# Fitting an antibody to the charged and nonpolar surface of ribosomal protein uL23

How can one binder suit a site where nonpolar side chains lie among lysines, arginines and acidic residues? It has to cover the nonpolar surface closely while giving each charge a partner or leaving it in water. That is the problem posed by large ribosomal subunit protein uL23 from Rickettsia akari.

Target sequence: MSSYKYYDLIRKPIITEKTTNISEQNKYAFYVDKFAKKLTVKKAIEEIFKVKVKKVNILNVKGKKKTFKGITGTQINRKKAIVTLEKDHNIDFAGGIK

Starting antibody Fv: VH: QVQLQESGPGLVKPSETLSLTCTVSGFSIEYYPWHWVRQAPGKGLEWLGVIIDPDPTHYNTPFTSRLTISVDTSKNQFSLKLSSVTAADTAVYYCARMDHLEKDHWGQGTLVTVSS VL: EIVLTQSPDFQSVTPKEKVTITCRASQSLLVFLHWYQQKPDQSPKLLIKHASTLESGIPSRFSGSGSGTDFTLTINSLEAEDAATYYCQQVNDEIRTFGQGTKLEIK

In silico complex, binder last:
Amino acid sequence: MSSYKYYDLIRKPIITEKTTNISEQNKYAFYVDKFAKKLTVKKAIEEIFKVKVKKVNILNVKGKKKTFKGITGTQINRKKAIVTLEKDHNIDFAGGIK
Amino acid sequence: QVQLQESGPGLVKPSETLSLTCTVSGFSIEYYPWHWVRQAPGKGLEWLGVIIDPDPTHYNTPFTSRLTISVDTSKNQFSLKLSSVTAADTAVYYCARMDHLEKDHWGQGTLVTVSS
Amino acid sequence: EIVLTQSPDFQSVTPKEKVTITCRASQSLLVFLHWYQQKPDQSPKLLIKHASTLESGIPSRFSGSGSGTDFTLTINSLEAEDAATYYCQQVNDEIRTFGQGTKLEIK
């Protein structure tokens, strides 16, 4: 069992020229909740997109420093998931390019 | 069973601060997104913001200068404060748990009237 | 800012007919669009998640379709209890946006 509960596991797709290129390898990128785990991301993507996921890689993305009203703060660290689908499955990111 | 209930004053004077509390029962509020939504009489739904304790809040852009959403984990409650209110802030205010995968839970809503 | 535009704003409908409500987004949402129903003096009720996934306990006469910028809610064989206002909601980030609503009334 997970040691904690969390919500909105899948935050949004990452649609850039780079992530569009990796979709030729059947790989898709998403920002995910900071507590997301590989198995829960796999389950969520399969349910949302009605696809079969082969594997999930999760990466931490460092937050950038920001200054607001003279106070410097760091934006929160993000997680991204690179989701590889089984053959014969895809997600059409073309509708959201740019 | 998860239940949400809004509470707070039904009448607020112009220029003052509207303050509401949502009490959550049957579920711990930590690590889950908690939303506020409002609806002016006869109008559509307007999303105000979300908090996922302990993460920072996110607010709808028009409200970023007036709106504060906070959590009190010891009371299992989350709250809304909207400063400098006008008659345009008269609305039914809902608290809600909205999620991509899990079921929605909404409070019954509470009417707040802004009037002299 | 993502803008959701629903059509029509209002529709008077006959029981047992098929009803179609559309929602157009100002930018692509993929499938990150939900549908809500709100009856007078009630809280909104989730009908459809992610464009087409029917929420548990919702009658099968409701269905959703679409992706990208164009989405449709369909009610097959309308019943009197379906008289309500319907909203689409974008869920493409922590920020949420509702459409302006579509009110259905029974003739």

All structures and outcomes here come from a model, and none has been measured. Each variant is ranked against the template, meaning the best design so far. Residues are numbered sequentially along each chain, without an antibody numbering scheme.

## Heavy-chain M98Y

What happens when tyrosine replaces this CDR-H3 methionine?

Result: M98Y is predicted to be damaging, and the template stays. Heavy-chain Met98 only grazes target Asp8, and the variant cannot be placed reliably on the target. A rigid ring may disturb the loop, but the contacts offer no explanation.

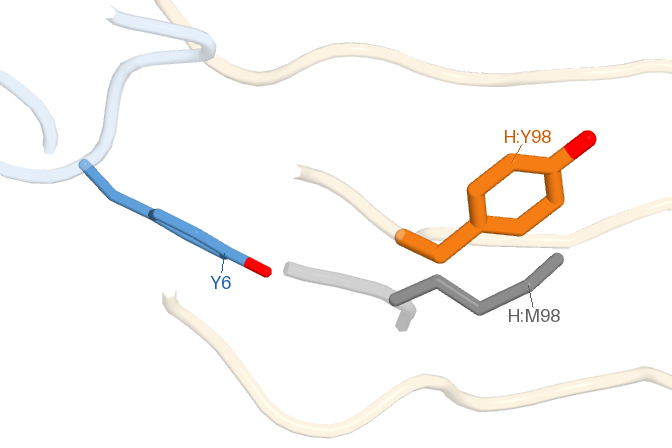
Heavy-chain M98Y is shown near target Tyr6, with the old side chain gray, the new one orange and the target blue. These views use one predicted model apiece and draw its polar contacts as dashes; the text goes by what most predictions agree on, which may be fewer bonds.

## Heavy-chain L101W

How does tryptophan fare in place of this CDR-H3 leucine?

Result: By the model, the L101W variant is less likely to bind, so it is set aside. Heavy-chain Leu101 rests against target Ala44 and Ile48 on a helix. With tryptophan, no dependable binding arrangement emerges, perhaps because the double ring is too bulky there.

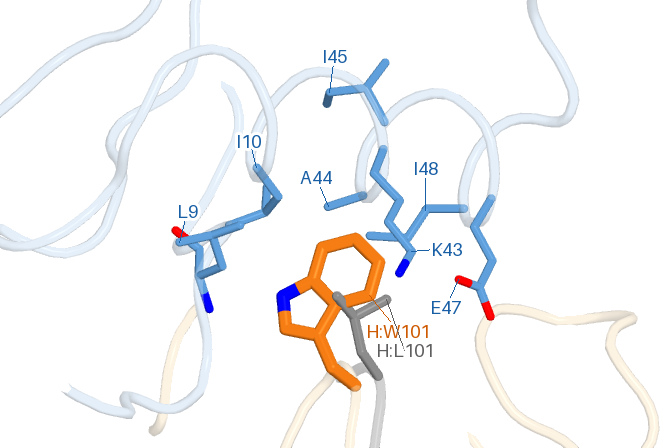
Heavy-chain L101W is overlaid on the earlier pose, beside target Ala44, Glu47 and Ile48.

## Light-chain F32I

What follows from trading this CDR-L1 ring for a branched side chain?

Result: F32I is computed to be unfavorable, and phenylalanine remains. Light-chain Phe32 lies against target Pro13, Ile48 and Phe49, whereas the variant's position on the target is uncertain. Isoleucine is also nonpolar, so the ring's size and flat shape probably matter.

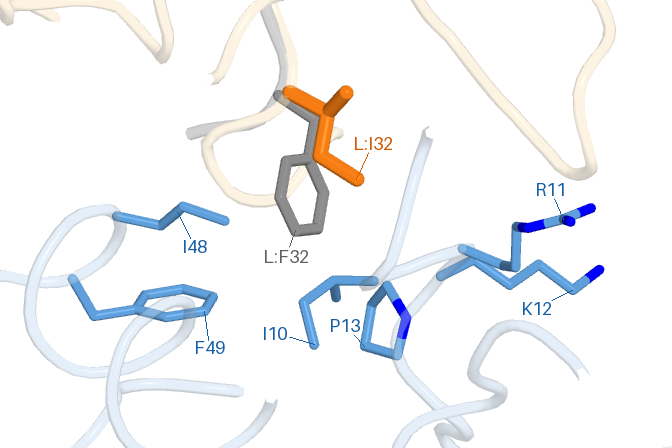
Light-chain F32I is overlaid on the earlier pose, among target Pro13, Ile48 and Phe49.

## Heavy-chain P56D

What does aspartate do in place of this CDR-H2 proline?

Result: The P56D variant is far superior by the score and becomes the template. Heavy-chain Pro56 hardly meets target Ile76, while aspartate forms a salt bridge with target Arg11.

The antibody also shifts. Target Lys34 switches its salt bridge from heavy-chain Asp55 to heavy-chain Asp53, and light-chain Ser28 loses a hydrogen bond to the backbone of target Gly95. The new charge pair plausibly drives the gain, though the repositioning may contribute.

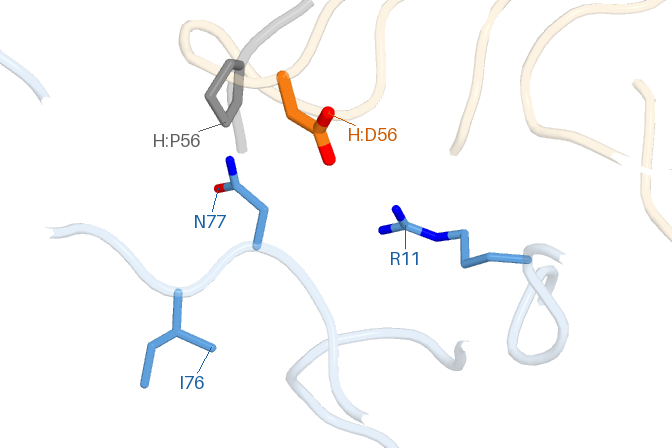
Heavy-chain P56D appears with target Arg11, Ile76 and Asn77.

## Light-chain E94D

What is the effect of shortening this CDR-L3 acid by one carbon?

Result: E94D is inferior by the score and is dropped. In the template, light-chain Glu94 packs against target Arg11 and pairs with both that arginine and target Arg78. Aspartate retains only the Arg11 salt bridge, suggesting that reach matters as well as charge.

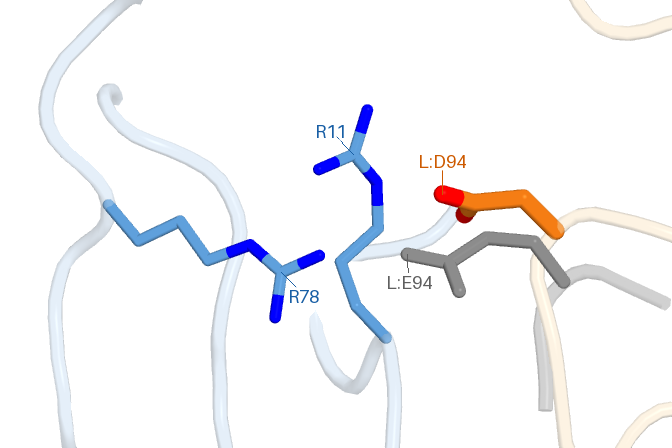
Light-chain E94D is drawn with target Arg11 and Arg78.

## Heavy-chain I52R

How does the design respond to arginine at this CDR-H2 position?

Result: I52R is predicted to be advantageous and joins P56D in the template. Heavy-chain Ile52 merely brushes target Arg11. Arginine packs against it and forms a salt bridge with target Asp8. This brings two positive charges close together, but the added contacts appear to outweigh the repulsion.

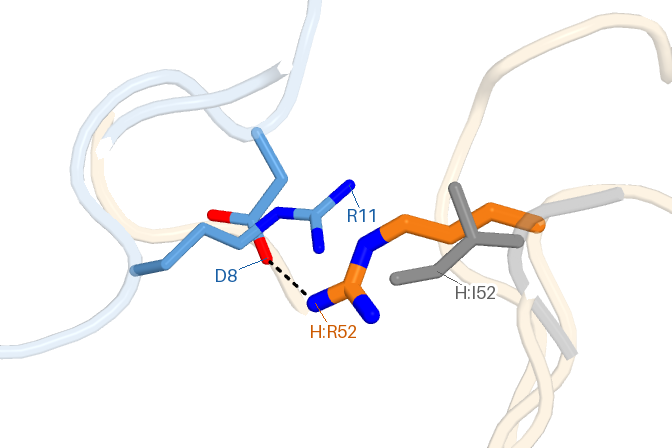
Heavy-chain I52R is shown with target Asp8 and Arg11, the old binder overlaid on the new pose.

## Light-chain S28W

What if this small CDR-L1 serine becomes tryptophan?

Result: S28W is computed to be favorable and is carried forward. Light-chain Ser28 rests on target Gly96. Tryptophan spreads across target Asp92, Gly95 and Gly96 and hydrogen-bonds to the Asp92 backbone. Glycines leave the backbone accessible, which probably suits a broad ring.

Elsewhere, heavy-chain Tyr32 gains contact with target Lys5, as does light-chain Leu30 with target Ile91. Light-chain Glu94 loses its bridge to target Arg78, so that pair seems dispensable in this setting.

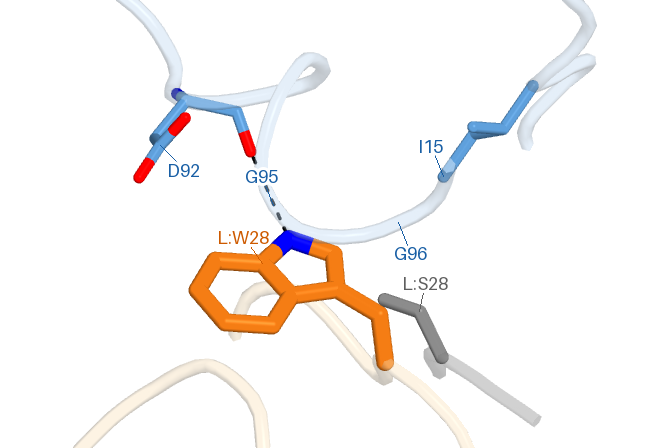
Light-chain S28W appears with target Ile15, Asp92, Gly95 and Gly96.

## Light-chain D93S

What comes of exchanging this CDR-L3 aspartate for serine?

Result: The model makes the D93S variant less likely to bind, so aspartate stays. Light-chain Asp93 packs and forms a salt bridge with target Lys12, while serine scarcely reaches target Arg11 or Lys12.

Light-chain Glu94 regains its bridge to target Arg78 but stops packing against target Arg11, and heavy-chain Tyr32 leaves target Lys5. Losing the Lys12 charge pair is the likeliest cost.

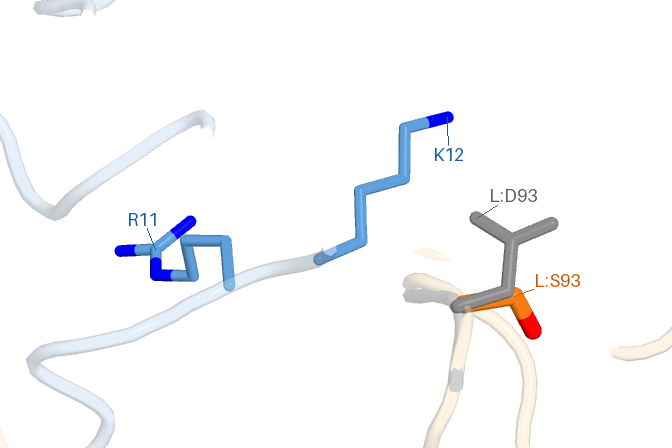
Light-chain D93S is drawn beside target Arg11 and Lys12.

## Heavy-chain D55N

How does a neutral amide compare with this CDR-H2 acid?

Result: D55N is predicted to be tolerated, with no gain, and the template is unchanged. Heavy-chain Asp55 lies against target Gln75. Asparagine touches it only lightly, and heavy-chain Tyr32 loses contact with target Lys5. The aspartate has no salt bridge in this template, which may explain why its charge matters little.

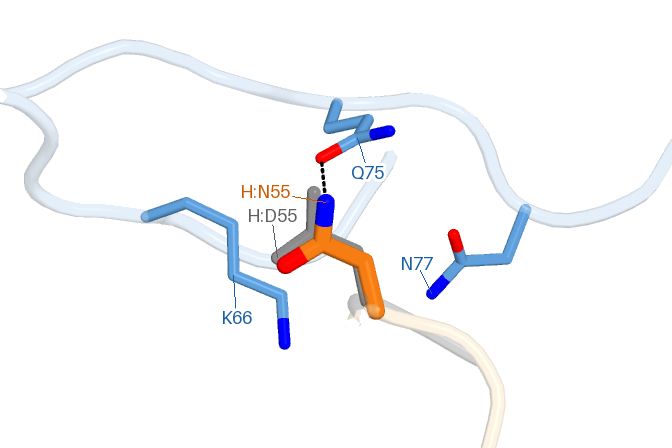
Heavy-chain D55N is shown with target Lys66, Gln75 and Asn77.

## Heavy-chain L101F

What does phenylalanine do in place of the CDR-H3 leucine?

Result: L101F is about level by the score and is not adopted. Heavy-chain Leu101 now contacts target Ala44 and Glu47. Phenylalanine keeps both and adds target Ile48, while heavy-chain Tyr32 parts from target Lys5. A single ring apparently fits where tryptophan may not, but brings no net benefit.

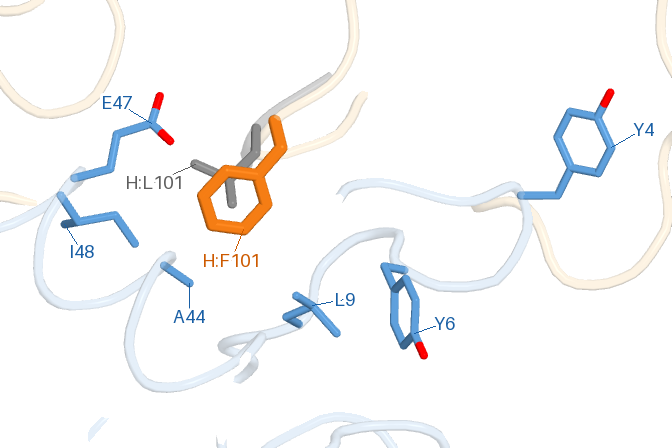
Heavy-chain L101F appears near target Ala44, Glu47 and Ile48.

## Light-chain R96Y

What happens when tyrosine replaces this CDR-L3 arginine?

Result: R96Y is computed to be roughly neutral, so arginine remains. Light-chain Arg96 forms a salt bridge with target Asp8, which tyrosine only skims. Heavy-chain Arg52 also loses its Asp8 bridge and its packing against target Arg11, and heavy-chain Asp99 stops packing against Asp8.

In exchange, heavy-chain His100 gains a hydrogen bond to Asp8, and heavy-chain Pro33 and Leu101 settle against target Tyr7. These contacts may offset the losses.

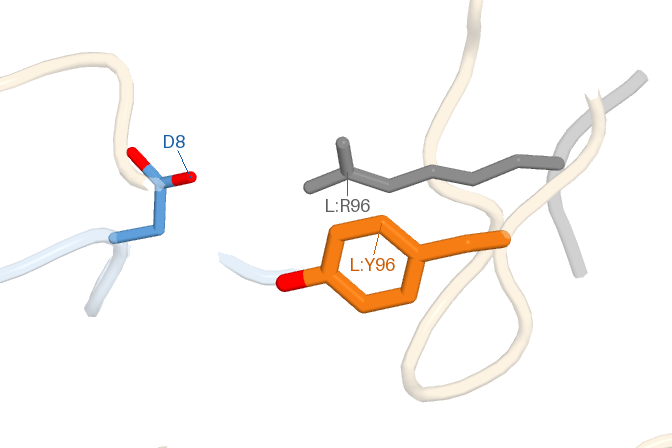
Light-chain R96Y is drawn with target Asp8.

## Heavy-chain H100L

How does leucine compare with this CDR-H3 histidine?

Result: By the model, the H100L variant is about as likely to bind as the template, which is retained. Heavy-chain His100 hydrogen-bonds to target Asp8 through its backbone, and leucine preserves that bond. Leucine adds packing against target Ile10 and Ile48, and light-chain Val31 also meets Ile48. Why this yields no gain is unclear.

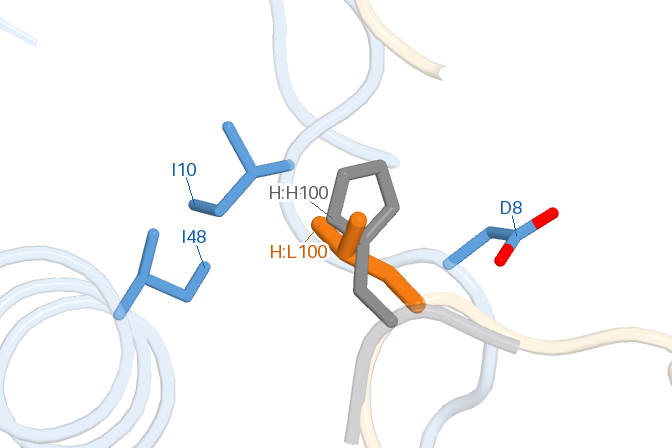
Heavy-chain H100L is shown with target Asp8, Ile10 and Ile48.

## Heavy-chain D53Q

What if glutamine takes the place of this CDR-H2 aspartate?

Result: D53Q makes little difference by the score and is not kept. Heavy-chain Asp53 forms a salt bridge with target Lys34, whereas glutamine makes only glancing contact with target Lys34 and Phe35. Heavy-chain Tyr32 loses target Lys5, and heavy-chain His100 loses its backbone bond to target Asp8. The contacts do not explain why these losses cost so little.

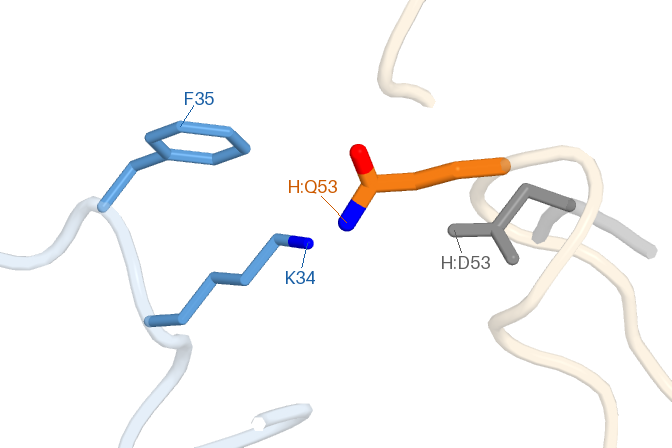
Heavy-chain D53Q appears beside target Lys34 and Phe35.

## Heavy-chain L101S

How does a small polar side chain fare in place of the CDR-H3 leucine?

Result: L101S is predicted to be tolerated without improving on the template, so leucine stays. Serine touches target Lys5 instead of target Ala44 and Glu47. Light-chain Val31 gains target Ile48, while target Asp8 loses its bonds to heavy-chain His100 and light-chain Arg96. Across the replacements here, avoiding excess bulk seems more important than covering the helix.

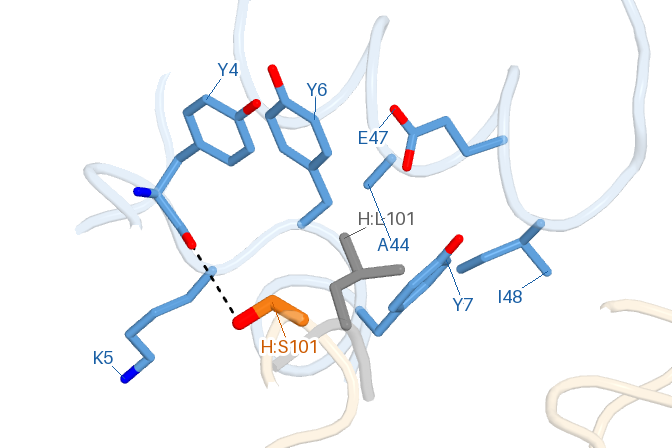
Heavy-chain L101S is drawn with target Lys5, Ala44 and Glu47.

## Heavy-chain E102L

What follows from making this CDR-H3 acid nonpolar?

Result: E102L is computed to be about neutral, and the template stands. Heavy-chain Glu102 has no lasting contact with the target, while leucine lies against target Tyr7. That gain may be cancelled as heavy-chain Tyr32 leaves target Lys5 and light-chain Arg96 loses its bridge to target Asp8.

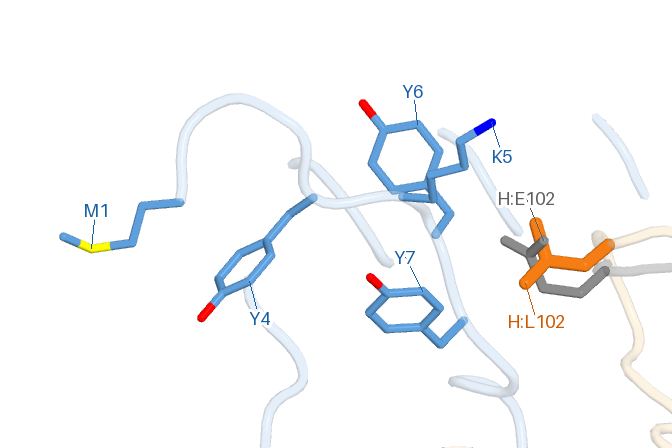
Heavy-chain E102L is shown near target Lys5, Tyr6 and Tyr7.

## Which design ranks highest?

The best design combines heavy-chain I52R+P56D with light-chain S28W. By the model, it is far more likely to bind than the start, and its interface is predicted with confidence.

Final sequence: VH: QVQLQESGPGLVKPSETLSLTCTVSGFSIEYYPWHWVRQAPGKGLEWLGVIRDPDDTHYNTPFTSRLTISVDTSKNQFSLKLSSVTAADTAVYYCARMDHLEKDHWGQGTLVTVSS VL: EIVLTQSPDFQSVTPKEKVTITCRASQWLLVFLHWYQQKPDQSPKLLIKHASTLESGIPSRFSGSGSGTDFTLTINSLEAEDAATYYCQQVNDEIRTFGQGTKLEIK

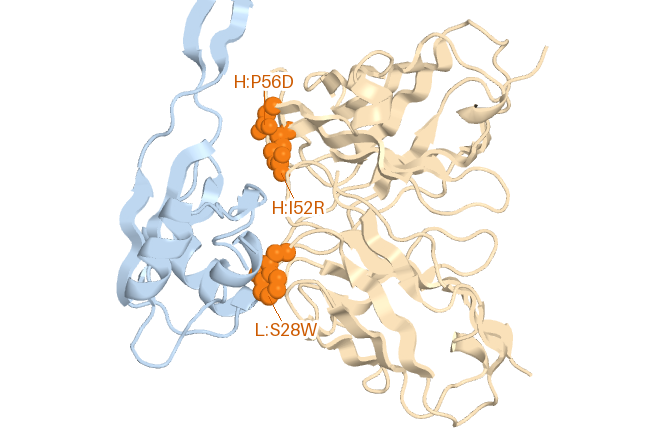
The whole final complex shows the target in pale blue and the binder in pale orange, with side chains that differ from the start as orange spheres.

## What does this target want from a binder?

The predictions favor broad nonpolar cover from CDR-L1: an aromatic ring at light-chain position 32, alongside light-chain Leu30, over target Pro13 and Phe49, and tryptophan at light-chain position 28 over target Gly95 and Gly96.

They also favor acids facing the target's basic strand. Heavy-chain Asp56 and the longer light-chain Glu94 pair with target Arg11, and light-chain Asp93 pairs with target Lys12. Arginine is preferred to isoleucine at heavy-chain position 52, near target Asp8, although the bonds around that acid can rearrange at little predicted cost.

Heavy-chain positions 53, 55, 100 and 102 and light-chain position 96 accept the single replacements tried, and heavy-chain position 101 accepts phenylalanine or serine, so an extra contact does not guarantee a gain. The predictions argue against tyrosine at heavy-chain position 98, tryptophan at heavy-chain position 101, isoleucine in place of light-chain Phe32, serine in place of light-chain Asp93, and shortening light-chain Glu94.